# Mutating a minibinder against VorC

The target is the ketoisovalerate oxidoreductase subunit VorC from Spirochaetota.

Target sequence: MNYVYIEPDECKGCRLCVHFCPNNCLTIGSQINQLGYQATIFRSDKCTACGICYYVCPEPGAITVHSGEDVIPEELKKGASFA

Starting binder sequence: GLSYRDKKRLVRDLRSILRDLRRALRIRSPGERRRALFRVIRRLKRVALRYPLSPRQMEAYESLHLAIIGMVMLGARYNVEGMLEDFIRVVENQ

Predicted starting complex, target first:
Amino acid sequence: MNYVYIEPDECKGCRLCVHFCPNNCLTIGSQINQLGYQATIFRSDKCTACGICYYVCPEPGAITVHSGEDVIPEELKKGASFA
Amino acid sequence: GLSYRDKKRLVRDLRSILRDLRRALRIRSPGERRRALFRVIRRLKRVALRYPLSPRQMEAYESLHLAIIGMVMLGARYNVEGMLEDFIRVVENQ
Repeated sequence: MNYVYIEPDECKGCRLCVHFCPNNCLTIGSQINQLGYQATIFRSDKCTACGICYYVCPEPGAITVHSGEDVIPEELKKGASFA
Repeated sequence: GLSYRDKKRLVRDLRSILRDLRRALRIRSPGERRRALFRVIRRLKRVALRYPLSPRQMEAYESLHLAIIGMVMLGARYNVEGMLEDFIRVVENQ
């Protein structure tokens, strides 16, 4: 299984990763992070680990792509992002 | 700001990335060039994590990154080589 972790306090909410995800796995969360932005969250089981979100994100520490995992973090199973 | 040694290391790393960028821009195969430009982006992101960039240096990095993405993803035309040289100058002047 594949998923994307977004570090909420590195994200500035530019939405590039949401726009370019070919499987629509990302959206803007409702919580305001410490920088004052609504950070992107991951909320889909259709991720292909293509890495596009990582490459388009201008914030160097914000996005990590995980591929081939047998276990998805419990927060993602409940539809919550990693905060 | 960066220490003198960290500034020297950062400039050295950025000039190495500039060589990679120049090489990538000369690739004729669109698929091969895209992969090379993504490698340049990866190197830039790693440098931006490794060194504590000032707000002005981070702005220069982010502008360059977005320009490369616009070129790769949208077919936009930017002088990304000149932008990386500008980023190096911003680092050198701080």

All structures and outcomes here are computed rather than measured, so real binding may differ.

## 1. Phe38→Tyr + Lys45→Glu

This mutant is predicted to bind far more weakly than the starting design, which remains the baseline. In the baseline, binder Phe38 rests against target Tyr55, while binder Lys45 hydrogen-bonds to the backbone of target Tyr54 and Cys57. The mutant cannot be placed reliably on the target. Glutamate cannot donate hydrogen bonds to backbone carbonyls as lysine can, a plausible cause, although the tyrosine may contribute.

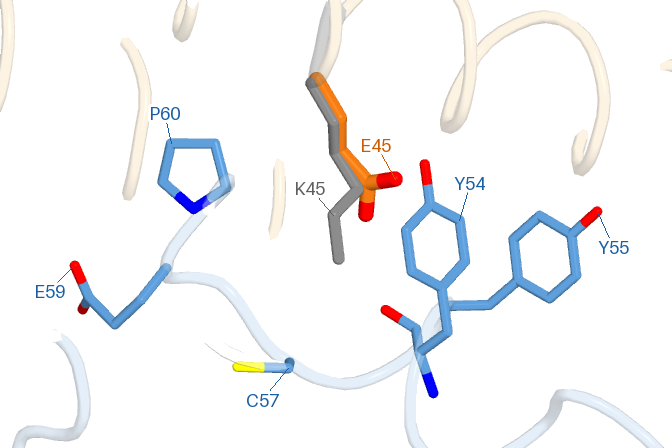
Lys45→Glu is overlaid on the baseline pose, with the old side chain gray, the new one orange, and target residues including Tyr54, Cys57 and Glu59 blue. Throughout, dashed lines are the polar contacts of just the one model drawn; the text follows the consensus of the predictions, so the two can differ.

## 2. Phe38→Pro + His65→Asn

The pair is far inferior by the score. Binder His65 normally hydrogen-bonds to the backbone of target Tyr55 and Cys57 and lies against Val56, Cys57 and Pro58. No dependable complex emerges for the mutant. Asparagine may be too short to do the same job, and proline at 38 may distort the binder's second helix.

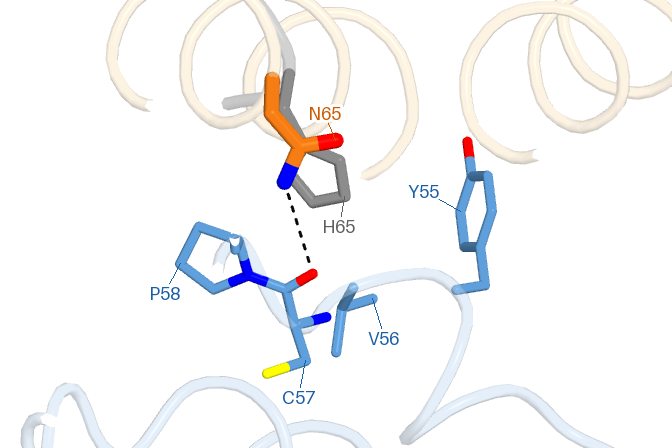
His65→Asn is shown with target Tyr55, Val56, Cys57 and Pro58.

## 3. Phe38→Glu + Met73→Phe

Predicted binding is much weaker. Binder Phe73 keeps methionine's contact with target Phe20 and adds Val56, but binder Glu38 loses target Tyr55, and binder Lys45 slips off target Pro60. Replacing an aromatic ring with a carboxylate probably costs useful packing, though the bulkier residue at 73 could also be unfavorable.

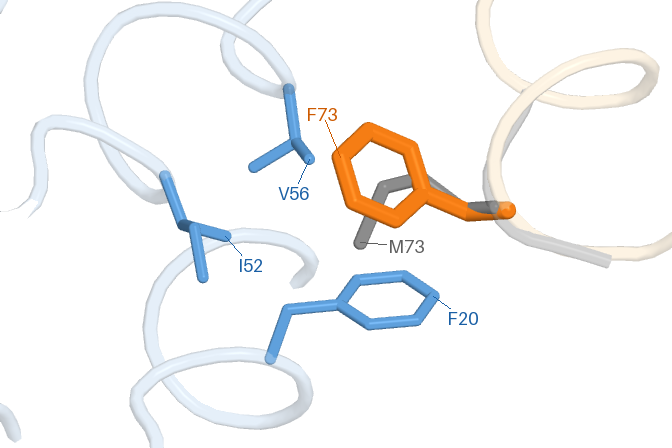
Met73→Phe is shown with target Phe20, Ile52 and Val56.

## 4. Ala48→Glu + Leu66→Met

By the score, this mutant is greatly inferior. In the baseline, binder Ala48 touches target Pro60 and binder Leu66 touches target Pro58; the mutant's placement is too uncertain to assign contacts. A large charged group may fit poorly where a methyl meets a proline ring, but its effect cannot be separated from methionine's.

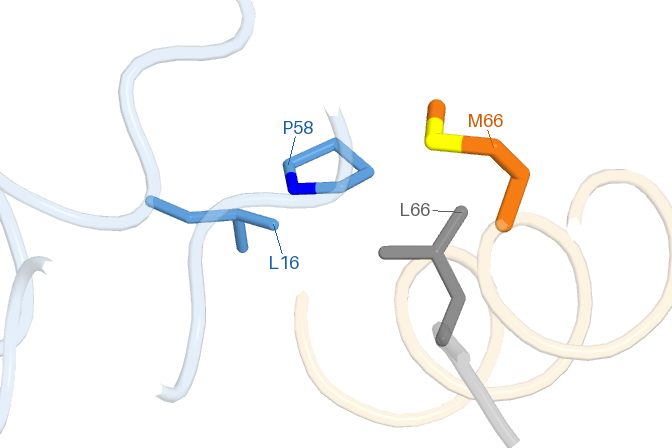
Leu66→Met appears beside target Leu16 and Pro58.

## 5. Lys45→Ile + Tyr61→Ile

With two isoleucines, the binder is expected to bind far more weakly. Both original residues lean on target Pro60, and the mutant has no trustworthy binding position. Isoleucine offers nonpolar surface but no side-chain donor, so the loss of lysine's hydrogen bonds is again a reasonable suspect.

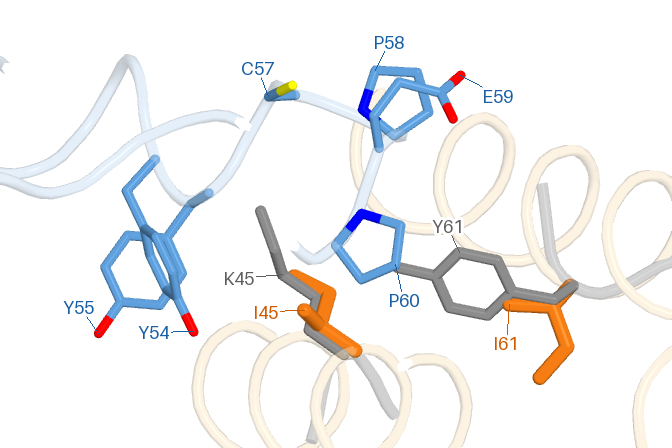
Lys45→Ile + Tyr61→Ile is overlaid on the baseline pose near target Tyr54, Cys57 and Pro60.

## 6. Phe38→His + Arg42→Val

This combination is inferior by the score. Binder His38 still meets target Tyr55, while binder Val42 loses arginine's glancing contact with target Tyr54 and Tyr55. New contacts elsewhere, including binder Ile69 with target Tyr55, do not make up the difference. The more polar histidine may be a poorer partner for tyrosine, but the contacts give no clear explanation.

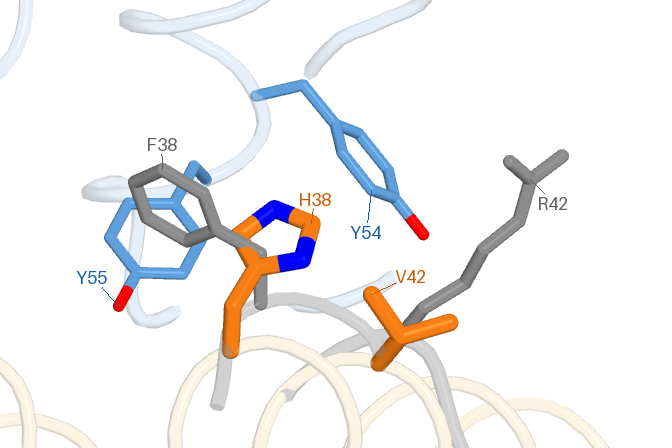
Phe38→His + Arg42→Val is shown with target Tyr54 and Tyr55.

## 7. Tyr61→Phe + Leu74→Ile

Predicted binding is essentially unchanged, and the baseline stays. Binder Ile74 touches target Phe20 as leucine does. Binder Phe61 leaves target Pro60, which binder Met58 now contacts, and binder His65 loses target Val56. These conservative substitutions seem tolerated together, perhaps because one neighbor covers for another.

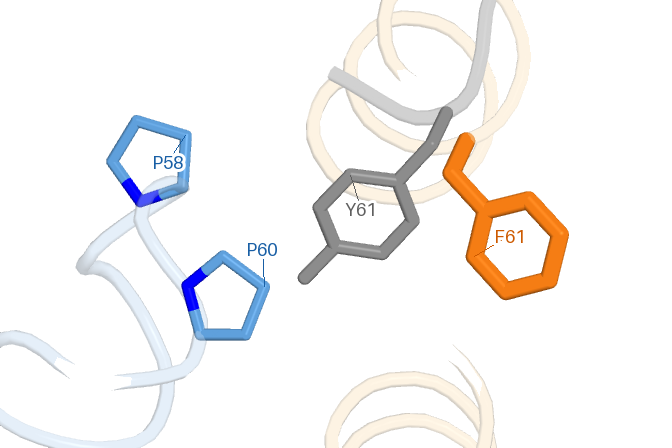
Tyr61→Phe appears with target Pro58 and Pro60.

## 8. Tyr61→Asn + Glu62→Asp

The mutant is predicted to bind more weakly. Binder Glu62 forms a salt bridge with target Lys12 but also sits near the negatively charged target Glu59. The shorter Asp62 only grazes target Pro58, and binder Asn61 makes no lasting contact. Binder His65 also loses its hydrogen bond to target Cys57 and its packing against Val56 and Cys57, suggesting that the disturbance spreads along the helix.

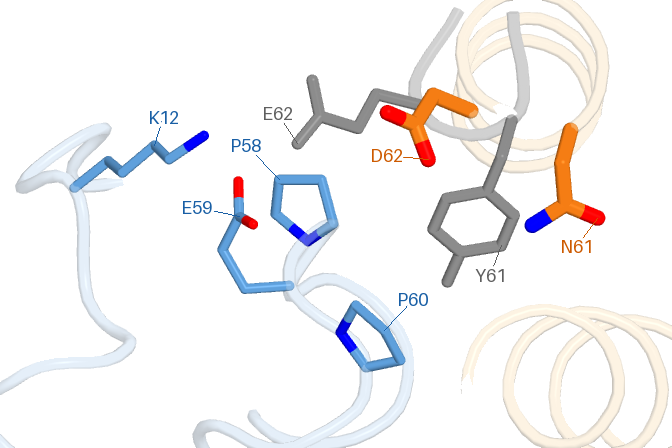
Tyr61→Asn + Glu62→Asp is shown with target Lys12, Pro58, Glu59 and Pro60.

## 9. Lys45→Met + Ala48→Gly

The result is far inferior by the score. Both original residues contact target Pro60, and no reliable arrangement is found without them. Methionine resembles lysine's long chain but lacks its hydrogen-bonding amine, while glycine removes a methyl group and tends to destabilize helices. Either could account for the loss.

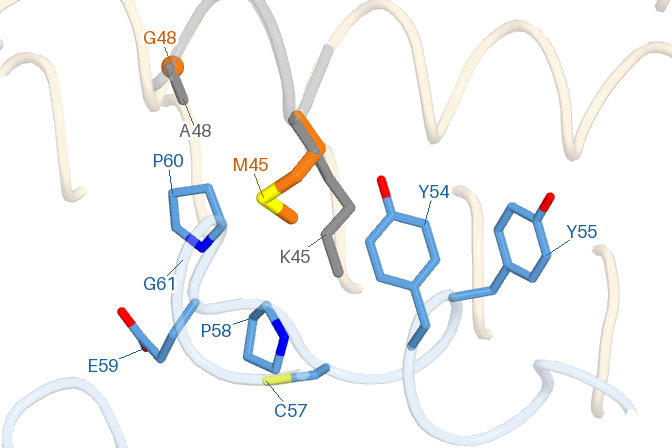
Lys45→Met + Ala48→Gly is overlaid on the baseline pose near target Tyr54, Cys57, Pro60 and Gly61.

## 10. Phe38→Arg + Lys45→Ala

Much weaker binding is predicted. The mutations remove both the ring that meets target Tyr55 and the amine that reaches the backbone of target Tyr54 and Cys57. Where this mutant would sit is uncertain, possibly because the binder's second helix loses two footholds at once.

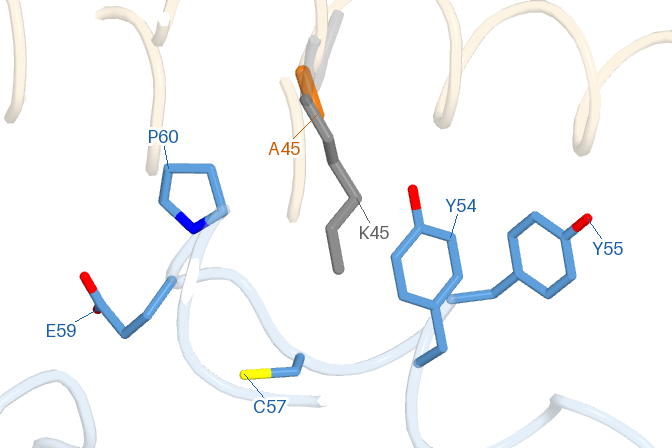
Lys45→Ala is overlaid on the baseline pose near target Tyr54, Cys57 and Pro60.

## 11. Glu62→Val + Met73→Ile

This pair proves greatly inferior by the score. Binder Val62 trades the salt bridge with target Lys12 for contact with Pro58, binder Ile73 retains target Phe20, and binder Tyr61 loses target Pro60. These modest changes hardly explain so large a drop. Both new residues are beta-branched, which may suit this helix poorly.

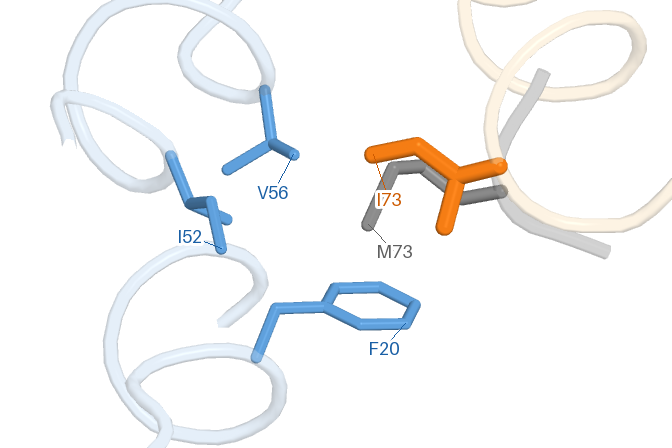
Met73→Ile appears with target Phe20, Ile52 and Val56.

## 12. Lys45→Ala + Leu49→Tyr

The binder is expected to bind more weakly. Its Ala45 loses lysine's hydrogen bonds, while its Tyr49 keeps target Pro60 and adds packing and a hydrogen bond with Glu59. The binder shifts, and its Arg42 takes over the backbone bonds to target Tyr54 and Cys57, but binder Ile41, Ala48 and Tyr61 lose their packing. This substitute donor may explain why the penalty is smaller than in mutant 10.

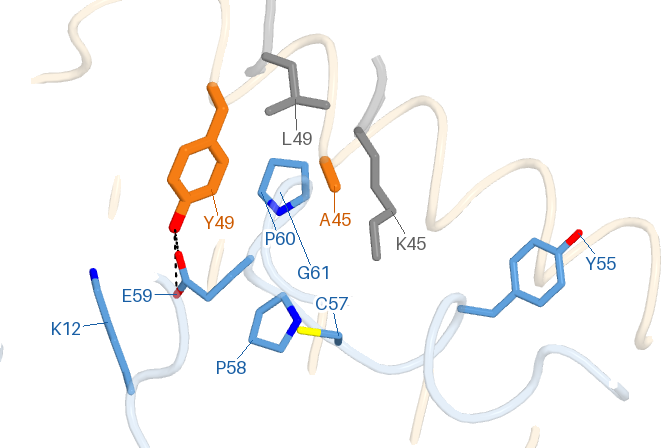
Lys45→Ala + Leu49→Tyr is shown with target residues including Cys57, Pro58, Glu59 and Pro60.

## 13. Tyr61→Ala + Glu62→Met

By the score, the mutant is about level with the baseline, which is kept. Binder Ala61 loses target Pro60, and binder Met62 gives up the salt bridge, merely brushing target Pro58 and Glu59. Binder His65 loses the same contacts as in mutant 8, so those losses alone cannot explain that decline. Alanine and methionine favor helices more than asparagine and aspartate do, and methionine removes a charge repulsion; either may matter.

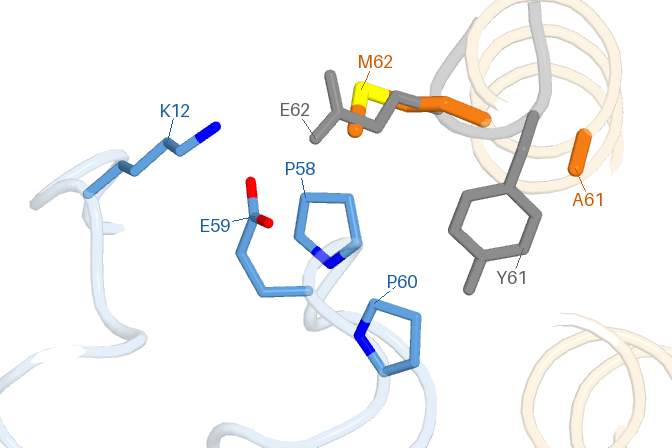
Tyr61→Ala + Glu62→Met is shown with target Lys12, Pro58, Glu59 and Pro60.

## 14. Arg42→Met + Leu66→Phe

Modelled binding weakens. Binder Met42 settles against target Tyr54 and Tyr55, which arginine only skims, and binder Phe66 reaches target Cys14 and Leu16 as well as Pro58. However, binder Ile41 loses target Tyr55, and binder Lys45 and Tyr61 lose target Pro60. The local gains apparently come at the expense of the existing fit.

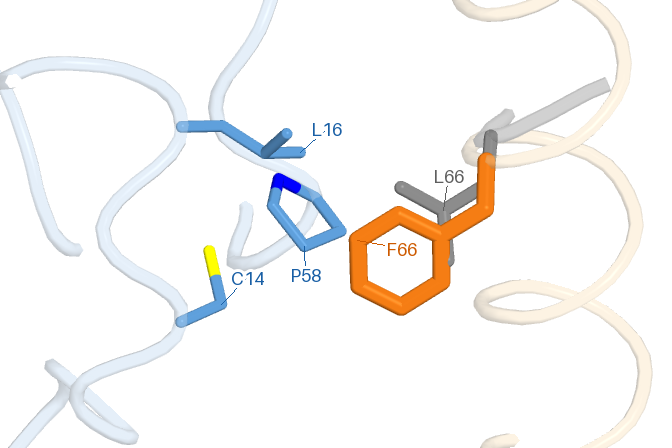
Leu66→Phe appears with target Cys14, Leu16 and Pro58.

## 15. Leu49→Trp + Met58→Tyr

This mutant is predicted to bind more tightly and becomes the baseline. Binder Trp49 extends leucine's contact with target Pro60 to Gly61. Binder Tyr58 hydrogen-bonds to target Glu59, whereas methionine has no consistent partner. Meanwhile, binder Tyr61 comes off target Pro60, and the salt bridge to target Lys12 disappears. A hydroxyl donor suits an acidic partner and may drive the gain, though this pair alone cannot assign credit.

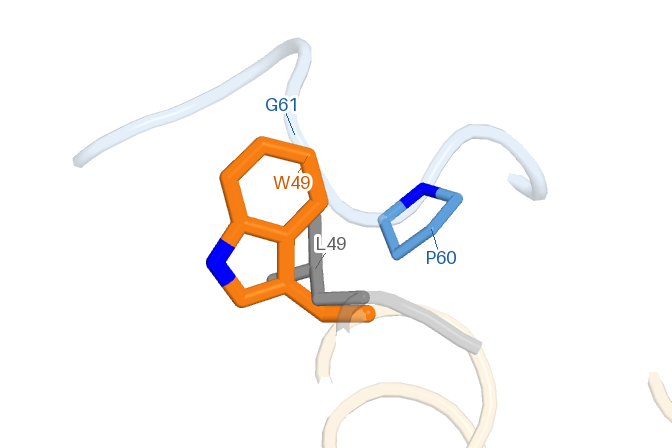
Leu49→Trp is shown with target Pro60 and Gly61.

## 16. Trp49→Leu + Tyr61→Arg

Superior by the score, this mutant becomes the baseline and carries Tyr58 forward. The restored binder Leu49 touches only target Pro60. In the preceding baseline, binder Tyr61 hydrogen-bonds to the backbone of target Pro58; arginine keeps that bond and also lies against Pro60. Binder Arg42 gains target Tyr54, while binder His65 loses target Val56.

Arginine's flexible chain and positive charge plausibly suit a proline-rich loop bearing a glutamate. Tryptophan is evidently dispensable, although the two mutations' contributions remain unresolved.

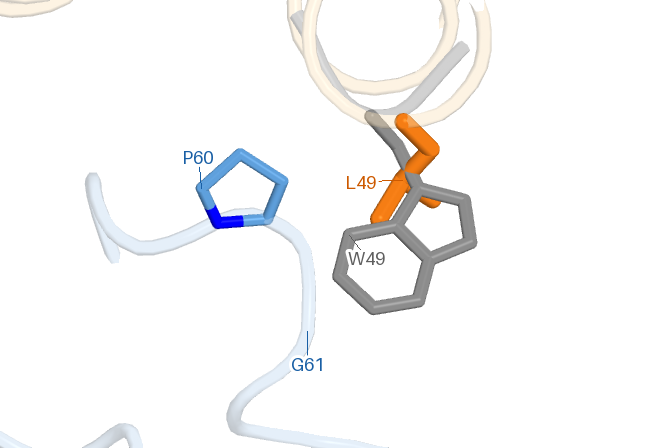
Trp49→Leu is shown with target Pro60 and Gly61.

## 17. Arg61→Tyr + Ile69→Phe

Binding is predicted to be weaker, so neither mutation is kept. Binder Tyr61 retains the backbone bond to target Pro58 but loses Pro60. Binder Phe69 spreads from target Val56 onto Phe20, Ile52 and Tyr55, while binder Met73 loses target Phe20. The larger ring may displace its neighbor, or removing arginine may account for the decline.

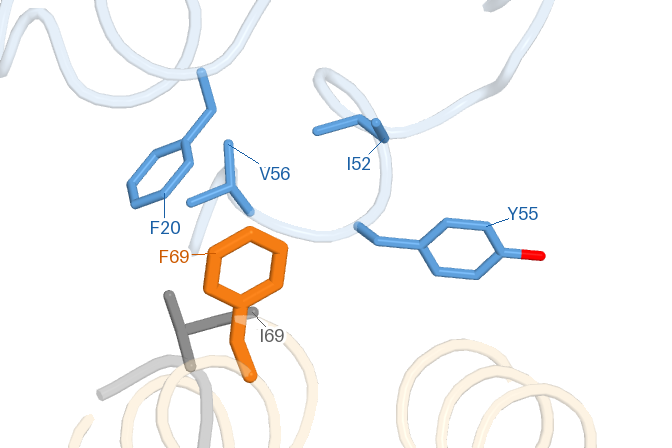
Ile69→Phe appears with target Phe20, Ile52, Tyr55 and Val56.

## 18. Arg42→Trp + His65→Tyr

The mutant is far inferior by the score, and the baseline stands. Binder Trp42 contacts target Tyr55 instead of Tyr54. Binder Tyr65 preserves histidine's backbone bonds to target Tyr55 and Cys57, but binder Arg61 loses target Pro60. The contacts do not explain the size of the drop; crowding by larger rings or the loss of a positive charge might.

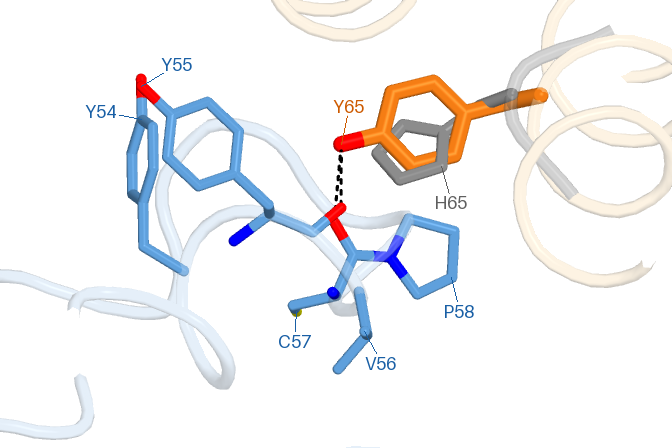
His65→Tyr is shown with target Tyr54, Tyr55, Val56, Cys57 and Pro58.

## The final design and what the target wants

The best design is mutant 16, far superior to the start by the score. Its net mutations are Met58→Tyr + Tyr61→Arg, and its interface is predicted with confidence.

Final binder sequence: GLSYRDKKRLVRDLRSILRDLRRALRIRSPGERRRALFRVIRRLKRVALRYPLSPRQYEARESLHLAIIGMVMLGARYNVEGMLEDFIRVVENQ

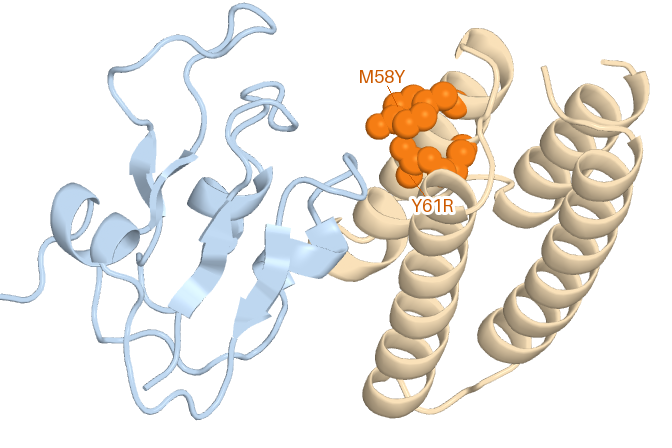
The whole final complex shows the target in pale blue and the binder in pale orange, with the changed side chains, Tyr58 and Arg61, as orange spheres.

The predictions favor hydrogen-bond donors directed at the target stretch from Tyr54 to Pro60, where a helix gives way to a loop. Binder Lys45, His65 and Arg61 engage its backbone, and binder Tyr58 bonds to target Glu59. Every mutant replacing Lys45 or His65 fares worse, although each also carries a second mutation.

Around these donors, the predictions favor nonpolar packing. Binder Phe38 and Ile41 meet target Tyr55, and binder Arg42 rests on target Tyr54. Binder Ala48 and Leu49 join Lys45, Tyr58 and Arg61 around target Pro60. On the third helix, binder Leu66 covers target Pro58, Ile69 covers target Val56, and Met73 and Leu74 cover target Phe20. The salt bridge from binder Glu62 to target Lys12 appears optional.

With the caution that paired mutations require, the predictions argue against acidic residues at binder positions 38, 45 and 48, proline or glycine in the second helix, and larger rings at 65, 66, 69 and 73. They favor adding donors along the target loop while preserving the surrounding fit, since extra contacts alone often accompany weaker predicted binding.